Side-chain changes in a minibinder against a Eurotiales DUF924 protein

The starting design is a 70-residue minibinder that lays two helices and their adjoining loops against a DUF924-domain-containing protein from Eurotiales. The structures are computational models, and every outcome for binding is likewise computed, not measured in an experiment.

Target sequence: MTTKTYENVLSFWFGSKSSRDYLKQKSFWYGSPADDAYVRKNLGTSYEAARSGELDSWTRAGEGEGALALILLLDQVPRNIFRGKPQAYATDSKAVSVARVAVGEGWDKNMPSIQRRYIYSPFNHSEILEDQELSVKLFTELGDPYHLQFATDFYEQIKRDGRFKHRDQILGR

Starting binder sequence: MAELTPEEFWEKYEEAKRRFMALIEKYDVDQNNDTSGFSDAERRFFYHFLPLFLAVFDGNFDSSLFEPLE

Structure prediction before any mutation:
């Protein structure tokens, strides 16, 4: 059973709201074996609780903060702690479902841009063309041209290939 | 071409990331990755490695994507 709250997940990932590093990019976001171990130590139990459905009530907790934390646990954390393994992608569809609620409620519109990007990442990571279409739309509205370029590239891959081919070896397909 | 071993890849990756994060700190780079204050060399370094860092971040990387900056 996890004892972490969604506020603690957000403080770990984005920094405390009172800190100088709040919403600044963190080195551990980009990964490495040491950074991934750090993420596993701090969020591994929370990830298992999210995967199992134990944290599903976070979807509607706060005005988007619970959803953001749950998306981080279902989308980003597995990419850190299961790097190079099929488990990295195992909760992607659940992350898309949470993101769809957050966007449908409009909670993303009041978040800082860096947090909005995390809300939208599940759509960008989806192998379903309709999700990729939504990704491009949302990143266009965000007004971040650099991330829009990457979202567009991912959309074109799914449109062209129907899947992310670079995952084939990892997924055994 | 010879590929980096996993150990060689992560060693080079960590060094590139350390330098990348130093630029973020030096210029207090915000959530929009505003590099207008960078020197030309700093901007070339930043955008040369950013796709690699994002690929690793997204779990969609291939270690052959590491290309040293001359």
């Amino acid at each position: 059973m996890t004892t972490k709250t969604y506020e603690n997940v957000l403080s770990f990932w984005f920094g405390s709201k009172s800190s100088r590093d709040y919403l600044k990019q963190k080195s551990f976001w980009y990964g490495s074996p040491a950074d991934d171990a750090y993420v596993r130590k701090n969020l591994g139990t929370s990830y298992e609780a999210a995967r199992s459905g134990e944290l599903d009530s976070w979807t509607r907790a706060g005005e988007g903060e619970g959803a953001l934390a749950l998306i981080l646990l279902l989308d980003q954390v597995p990419r850190n702690i299961f790097r190079g393994k099929p488990q990295a992608y195992a909760t992607d569809s659940k992350a898309v479902s949470v993101a769809r609620v957050a966007v449908g409620e409009g909670w993303d519109k009041n978040m800082p841009s860096i947090q909005r990007r995390y809300i939208y990442s599940p759509f960008n990571h989806s192998e379903i063309l309709e999700d990729q279409e939504l990704s491009v739309k949302l990143f266009t509205e965000l007004g971040d041209p650099y991330h829009l370029q990457f979202a567009t590239d991912f959309y074109e891959q799914i449109k062209r290939d129907g899947r992310f081919k670079h995952r084939d070896q990892i997924l055994g397909r | 071409m010879a590929e980096l071993t996993p150990e060689e890849f992560w060693e080079k990756y960590e060094e590139a990331k350390r330098r990348f994060m130093a630029l973020i700190e030096k210029y207090d780079v915000d959530q929009n990755n505003d590099t207008s204050g960078f020197s030309d060399a700093e901007r070339r370094f930043f955008y040369h490695f950013l796709p690699l860092f994002l690929a690793v971040f997204d779990g969609n990387f291939d270690s052959s994507l590491f290309e040293p900056l001359e």

Binder helix 1 runs along the target stretch from Q25 to D35, with several side chains gathered around target Y30. The following loop reaches target K24, Q25 and S113. Helix 2 crosses target Y146 and F150 and ends near target Q76, R79 and R83. All changes are in the binder, and each mutant is built on and compared with the reference, the best design so far.

Mutant 1 is G37D/F57K. Binder G37 is a loop residue with no steady target contact, while F57 in helix 2 packs on target W29, Y30, Q76 and Y118 and hydrogen-bonds to Q76 through its backbone. The pair is expected to help, and it becomes the reference. D37 also makes no steady contact. K57 keeps the old contacts and adds a side-chain hydrogen bond to Q76. A long carbon chain with a polar tip plausibly suits this partly aromatic, partly polar site, though the two changes cannot be separated.

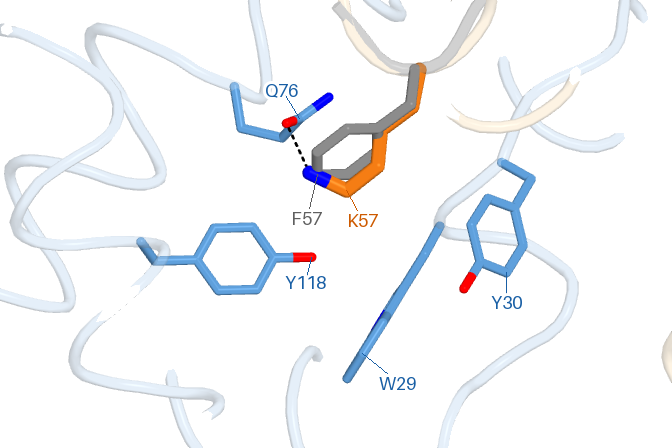
F57K beside target W29, Y30, Q76 and Y118, with the old side chain gray, the new one orange and target residues blue. In every panel, a dashed line is a polar contact in that particular model; only those that persist from model to model count as bonds in the text.

Mutant 2 is W10Q, replacing a helix 1 tryptophan that rests on target S32, P33 and R83. This is expected to hurt, so W10 stays. Q10 only grazes S32 and P33 and no longer reaches R83. The broad indole ring probably covers a surface that a slimmer polar side chain cannot.

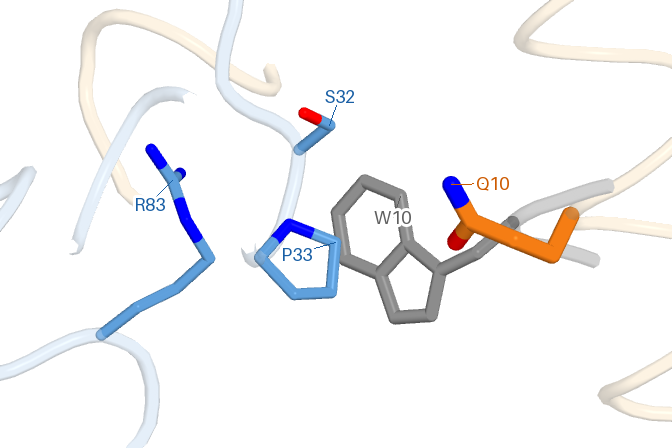
W10Q with target S32, P33 and R83.

Mutant 3 is K17Q/K57V. Binder K17 in helix 1 hydrogen-bonds to the backbone of target S27 and G31 and forms a salt bridge with D35. Binder K57 holds target Q76 and the aromatics around it. The combination is expected to hurt and is dropped. Q17 retains only the S27 bond, and V57 touches only Y30. Lost charge pairing at 17, lost reach at 57, or both could be responsible.

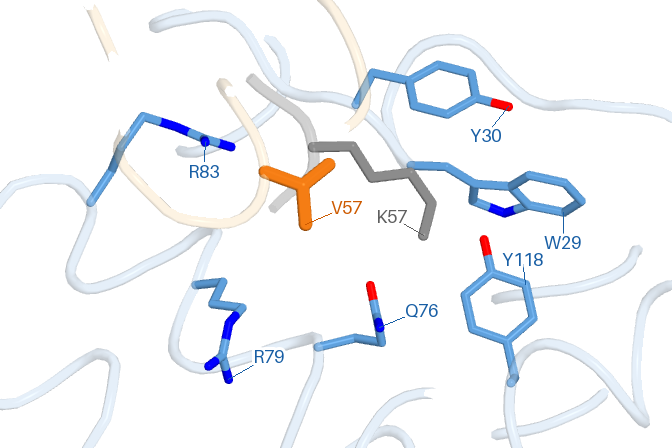
K57V among target W29, Y30, Q76, R79, R83 and Y118.

Mutant 4 is Y47V, at a helix 2 position lying against target Y146. Predicted binding is about the same, and the reference stands. V47 still packs on Y146, suggesting that a small nonpolar group is enough for this contact.

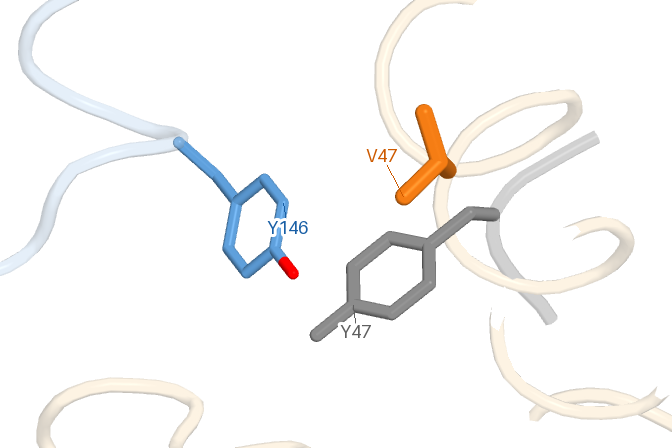
Y47V next to target Y146.

Mutant 5 is W10I/D58F. Binder W10 covers target S32, P33 and R83. Binder D58, at the end of helix 2, hydrogen-bonds to target H125 and, through its backbone, to R79. Together the changes are expected to hurt, and neither is kept. I10 touches only P33, while F58 trades the polar bonds for packing on target F150 and F154. Reduced coverage at 10 echoes mutant 2, but removing the carboxylate may also contribute.

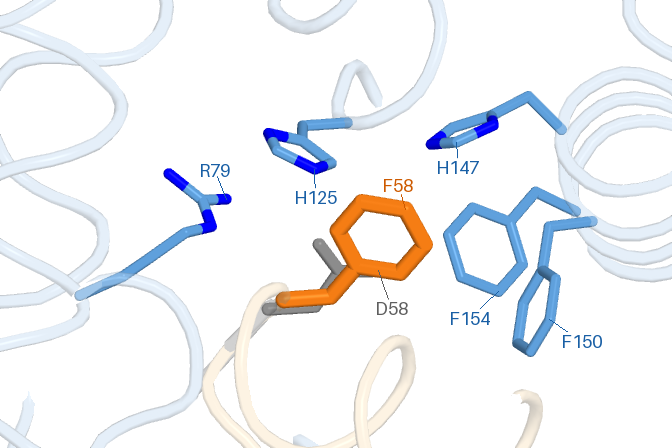
D58F with target R79, H125, H147, F150 and F154.

Mutant 6 is P51K. This proline sits within helix 2 and only brushes target Y146 and F150. Lysine is expected to help, and the reference now carries G37D/P51K/F57K. K51 packs on F150, probably using the carbon portion of its side chain. Replacing proline also restores a backbone NH, which may steady the helix.

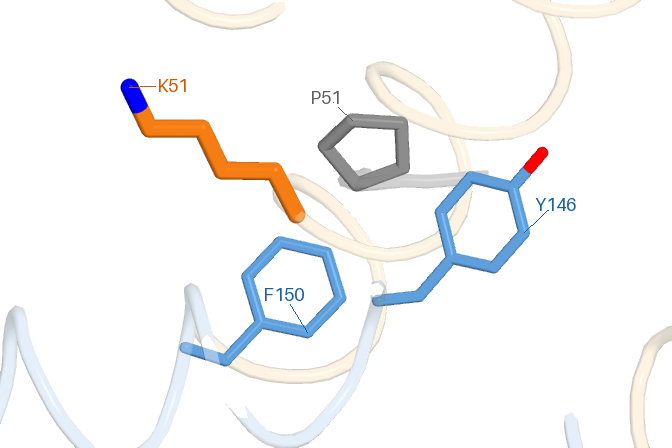
P51K near target Y146 and F150.

Mutant 7 is F53Y, on a helix 2 ring that packs against target W29 and Y30. The modelled effect is neutral, so F53 remains. Y53 keeps that packing and adds a hydrogen bond to the W29 backbone. The new bond may simply repay the cost of taking the hydroxyl out of water.

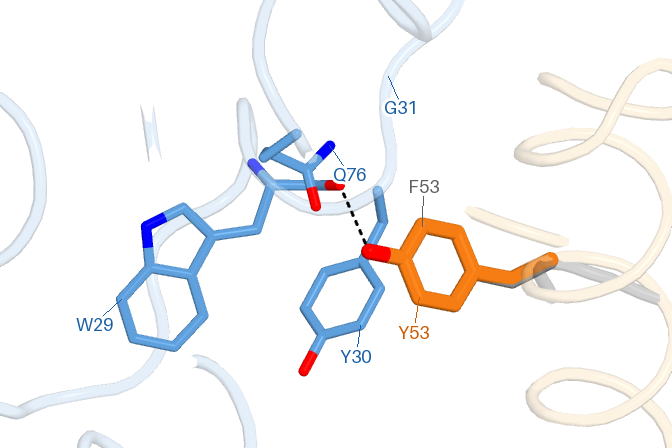
F53Y with target W29, Y30, G31 and Q76.

Mutant 8 is V56N. Binder V56 in helix 2 leans on target R83 and hydrogen-bonds to it through the backbone. The change is expected neither to help nor to hurt and is not adopted. N56 keeps the backbone bond and replaces the packing with a side-chain hydrogen bond to R83, apparently an even exchange.

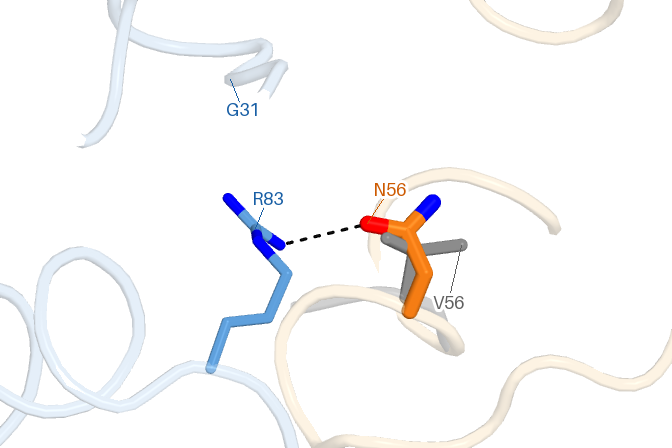
V56N beside target G31 and R83.

Mutant 9 is F53M, again replacing the ring against target W29 and Y30. Little difference in binding is expected, and the reference is unchanged. M53 loses W29 but stays on Y30. Taken with mutant 7, this suggests that the position needs at most a sizeable hydrophobic group, aromatic or not.

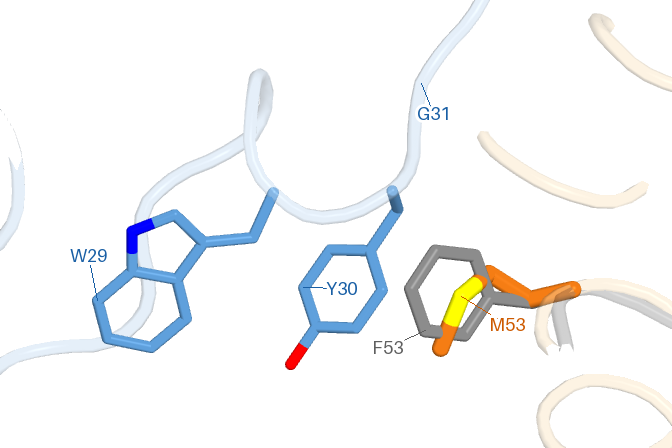
F53M with target W29, Y30 and G31.

Mutant 10 is F20Q/N33Q. Binder F20 in helix 1 packs on target Y30, and the binder loop residue N33 hydrogen-bonds to target Q25 and D144 while touching Y146. The pair leaves predicted binding roughly level and is set aside. Q20 still lies on Y30, and Q33 instead packs on target R117 and hydrogen-bonds to H147. The new loop contacts may substitute for the old, although opposing effects of the two changes could also cancel.

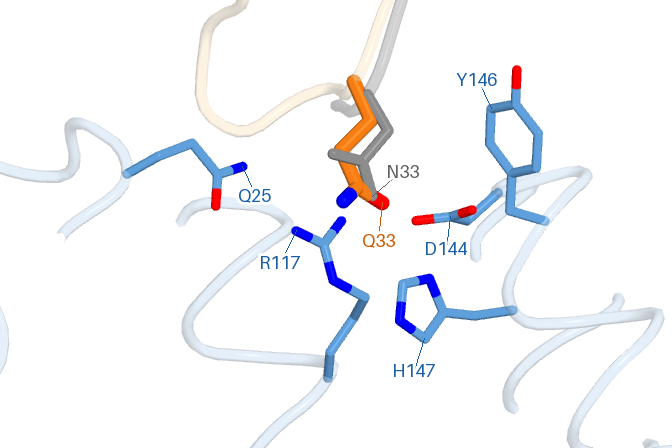
N33Q among target Q25, R117, D144, Y146 and H147.

Mutant 11 is K51M/N60T. Binder K51 rests on target F150, and N60, just past helix 2, on target H166. No appreciable change is expected, so the reference holds. M51 packs on both Y146 and F150, while T60 hardly meets H166. This fits the idea that position 51 benefits from a long side chain in place of proline more than from charge, though a gain there could mask a loss at 60.

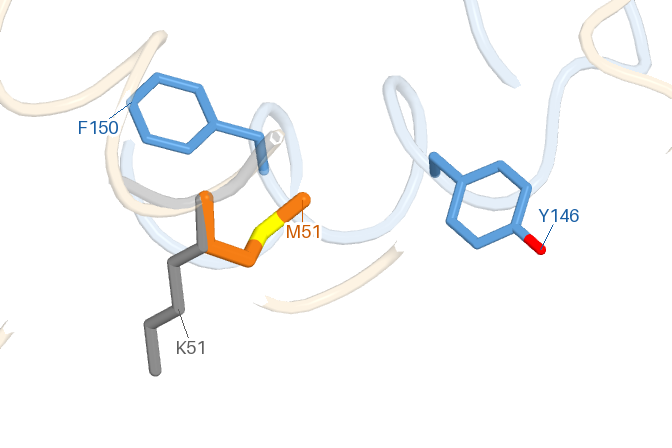
K51M against target Y146 and F150.

Mutant 12 is F20M/D58N. Binder F20 packs on target Y30. In the current reference, binder D58 forms salt bridges with target R79 and R167 and hydrogen bonds with Y89 and H166. These changes are expected to hurt and are discarded. M20 barely reaches Y30, and N58 loses the salt bridges, leaving a hydrogen bond to R167 and packing on target F164. Neutralizing an acid between arginines is a likely cause, but the weaker Y30 contact may share the cost.

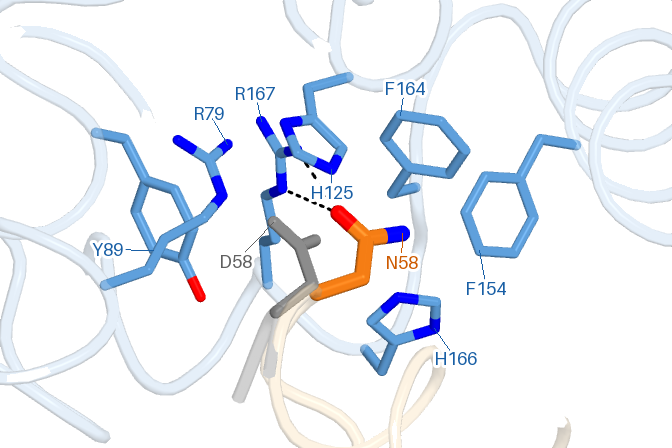
D58N with target R79, Y89, H125, F154, F164, H166 and R167.

Mutant 13 is E14D, shortening a helix 1 acid that touches and hydrogen-bonds to target S32. Predicted binding stays about where it was, and E14 is retained. D14 keeps the hydrogen bond without the packing, which therefore seems to matter little.

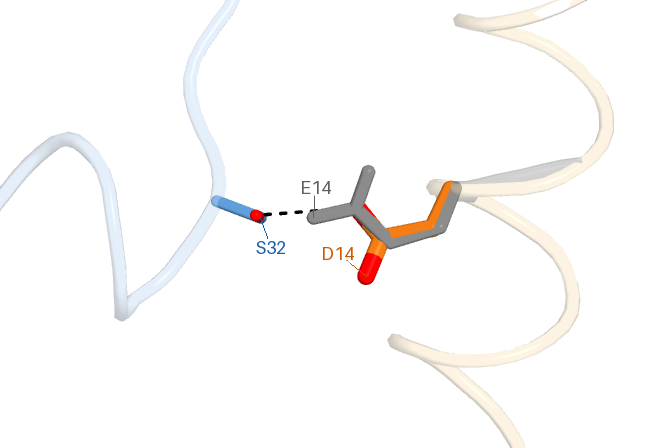
E14D next to target S32.

Mutant 14 is K17Y/L54E. Binder K17 hydrogen-bonds to target S27, packs on S27 and Y30, and pairs with D35. Binder L54 in helix 2 lies on target F150. The double change is expected to hurt, leaving the reference in place. Y17 preserves the packing but loses the hydrogen bonds and salt bridge, and E54 sets a carboxylate against the F150 ring. Either could be costly, and mutant 3 also lost the D35 pairing.

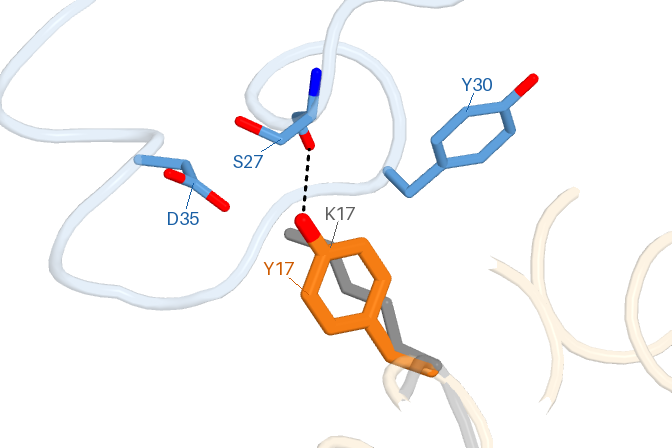
K17Y with target S27, Y30 and D35.

Mutant 15 is I24V, trimming a helix 1 side chain that packs on target Q25. It is expected to make little difference and is not carried forward. V24 still touches Q25, so the extra carbon of isoleucine appears dispensable.

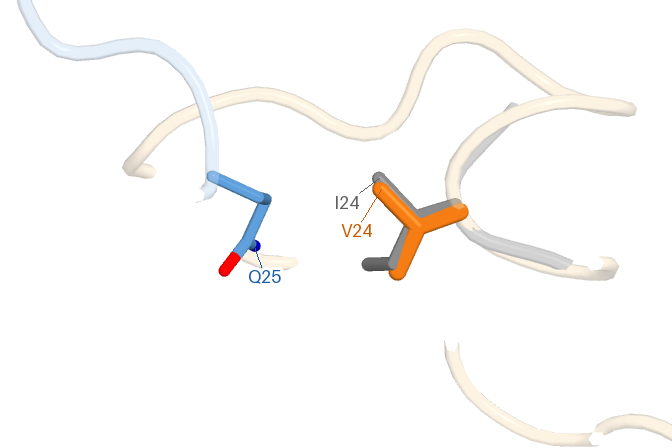
I24V beside target Q25.

Mutant 16 is E14R, reversing the charge of the binder residue bonded to target S32. The computed outcome is essentially unchanged, and E14 stays. R14 makes only glancing contact with S32. Since both aspartate and arginine are tolerated, neither the charge nor the hydrogen bond seems important here.

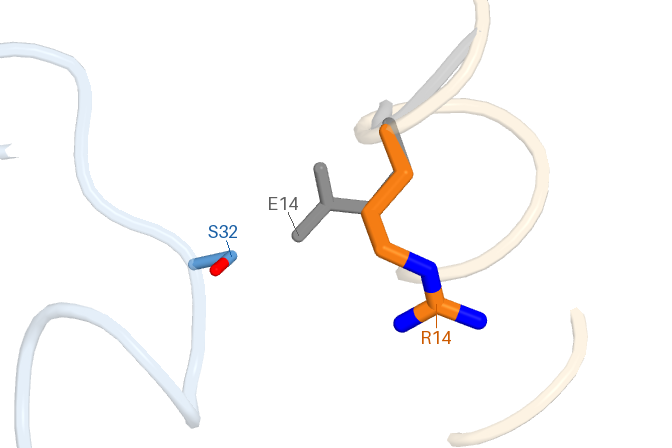
E14R near target S32.

The best design overall is mutant 6, carrying G37D/P51K/F57K. It is predicted to bind far better than the start, and its interface is modelled with confidence.

Final binder sequence: MAELTPEEFWEKYEEAKRRFMALIEKYDVDQNNDTSDFSDAERRFFYHFLKLFLAVKDGNFDSSLFEPLE

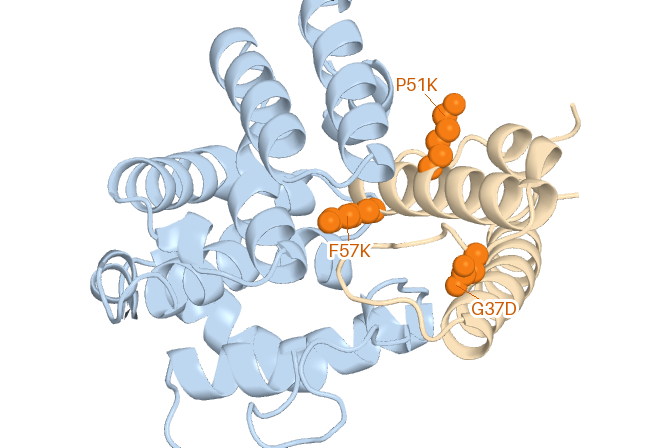
The final complex, with the target pale blue, the binder pale orange and side chains that differ from the start as orange spheres.

The predictions favor a binder that covers the target's exposed rings and complements the charges around them. The clearest evidence, from single changes, supports a broad ring at binder 10 over target S32, P33 and R83, and a long side chain at binder 51 against target F150. Paired changes give less certain support to lysine at binder 57 reaching target Q76, lysine at 17 pairing with target D35, aspartate at 58 between target R79 and R167, and a nonpolar residue at 54 on F150. Binder positions 14, 24, 47, 53 and 56 accept the substitutions tried, and extra hydrogen bonds at 53 and 56 bring no expected gain. The models argue against shrinking W10 or leaving proline at 51 and, more tentatively, against shortening K57, removing the charge at 17 or 58, or placing an acid at 54.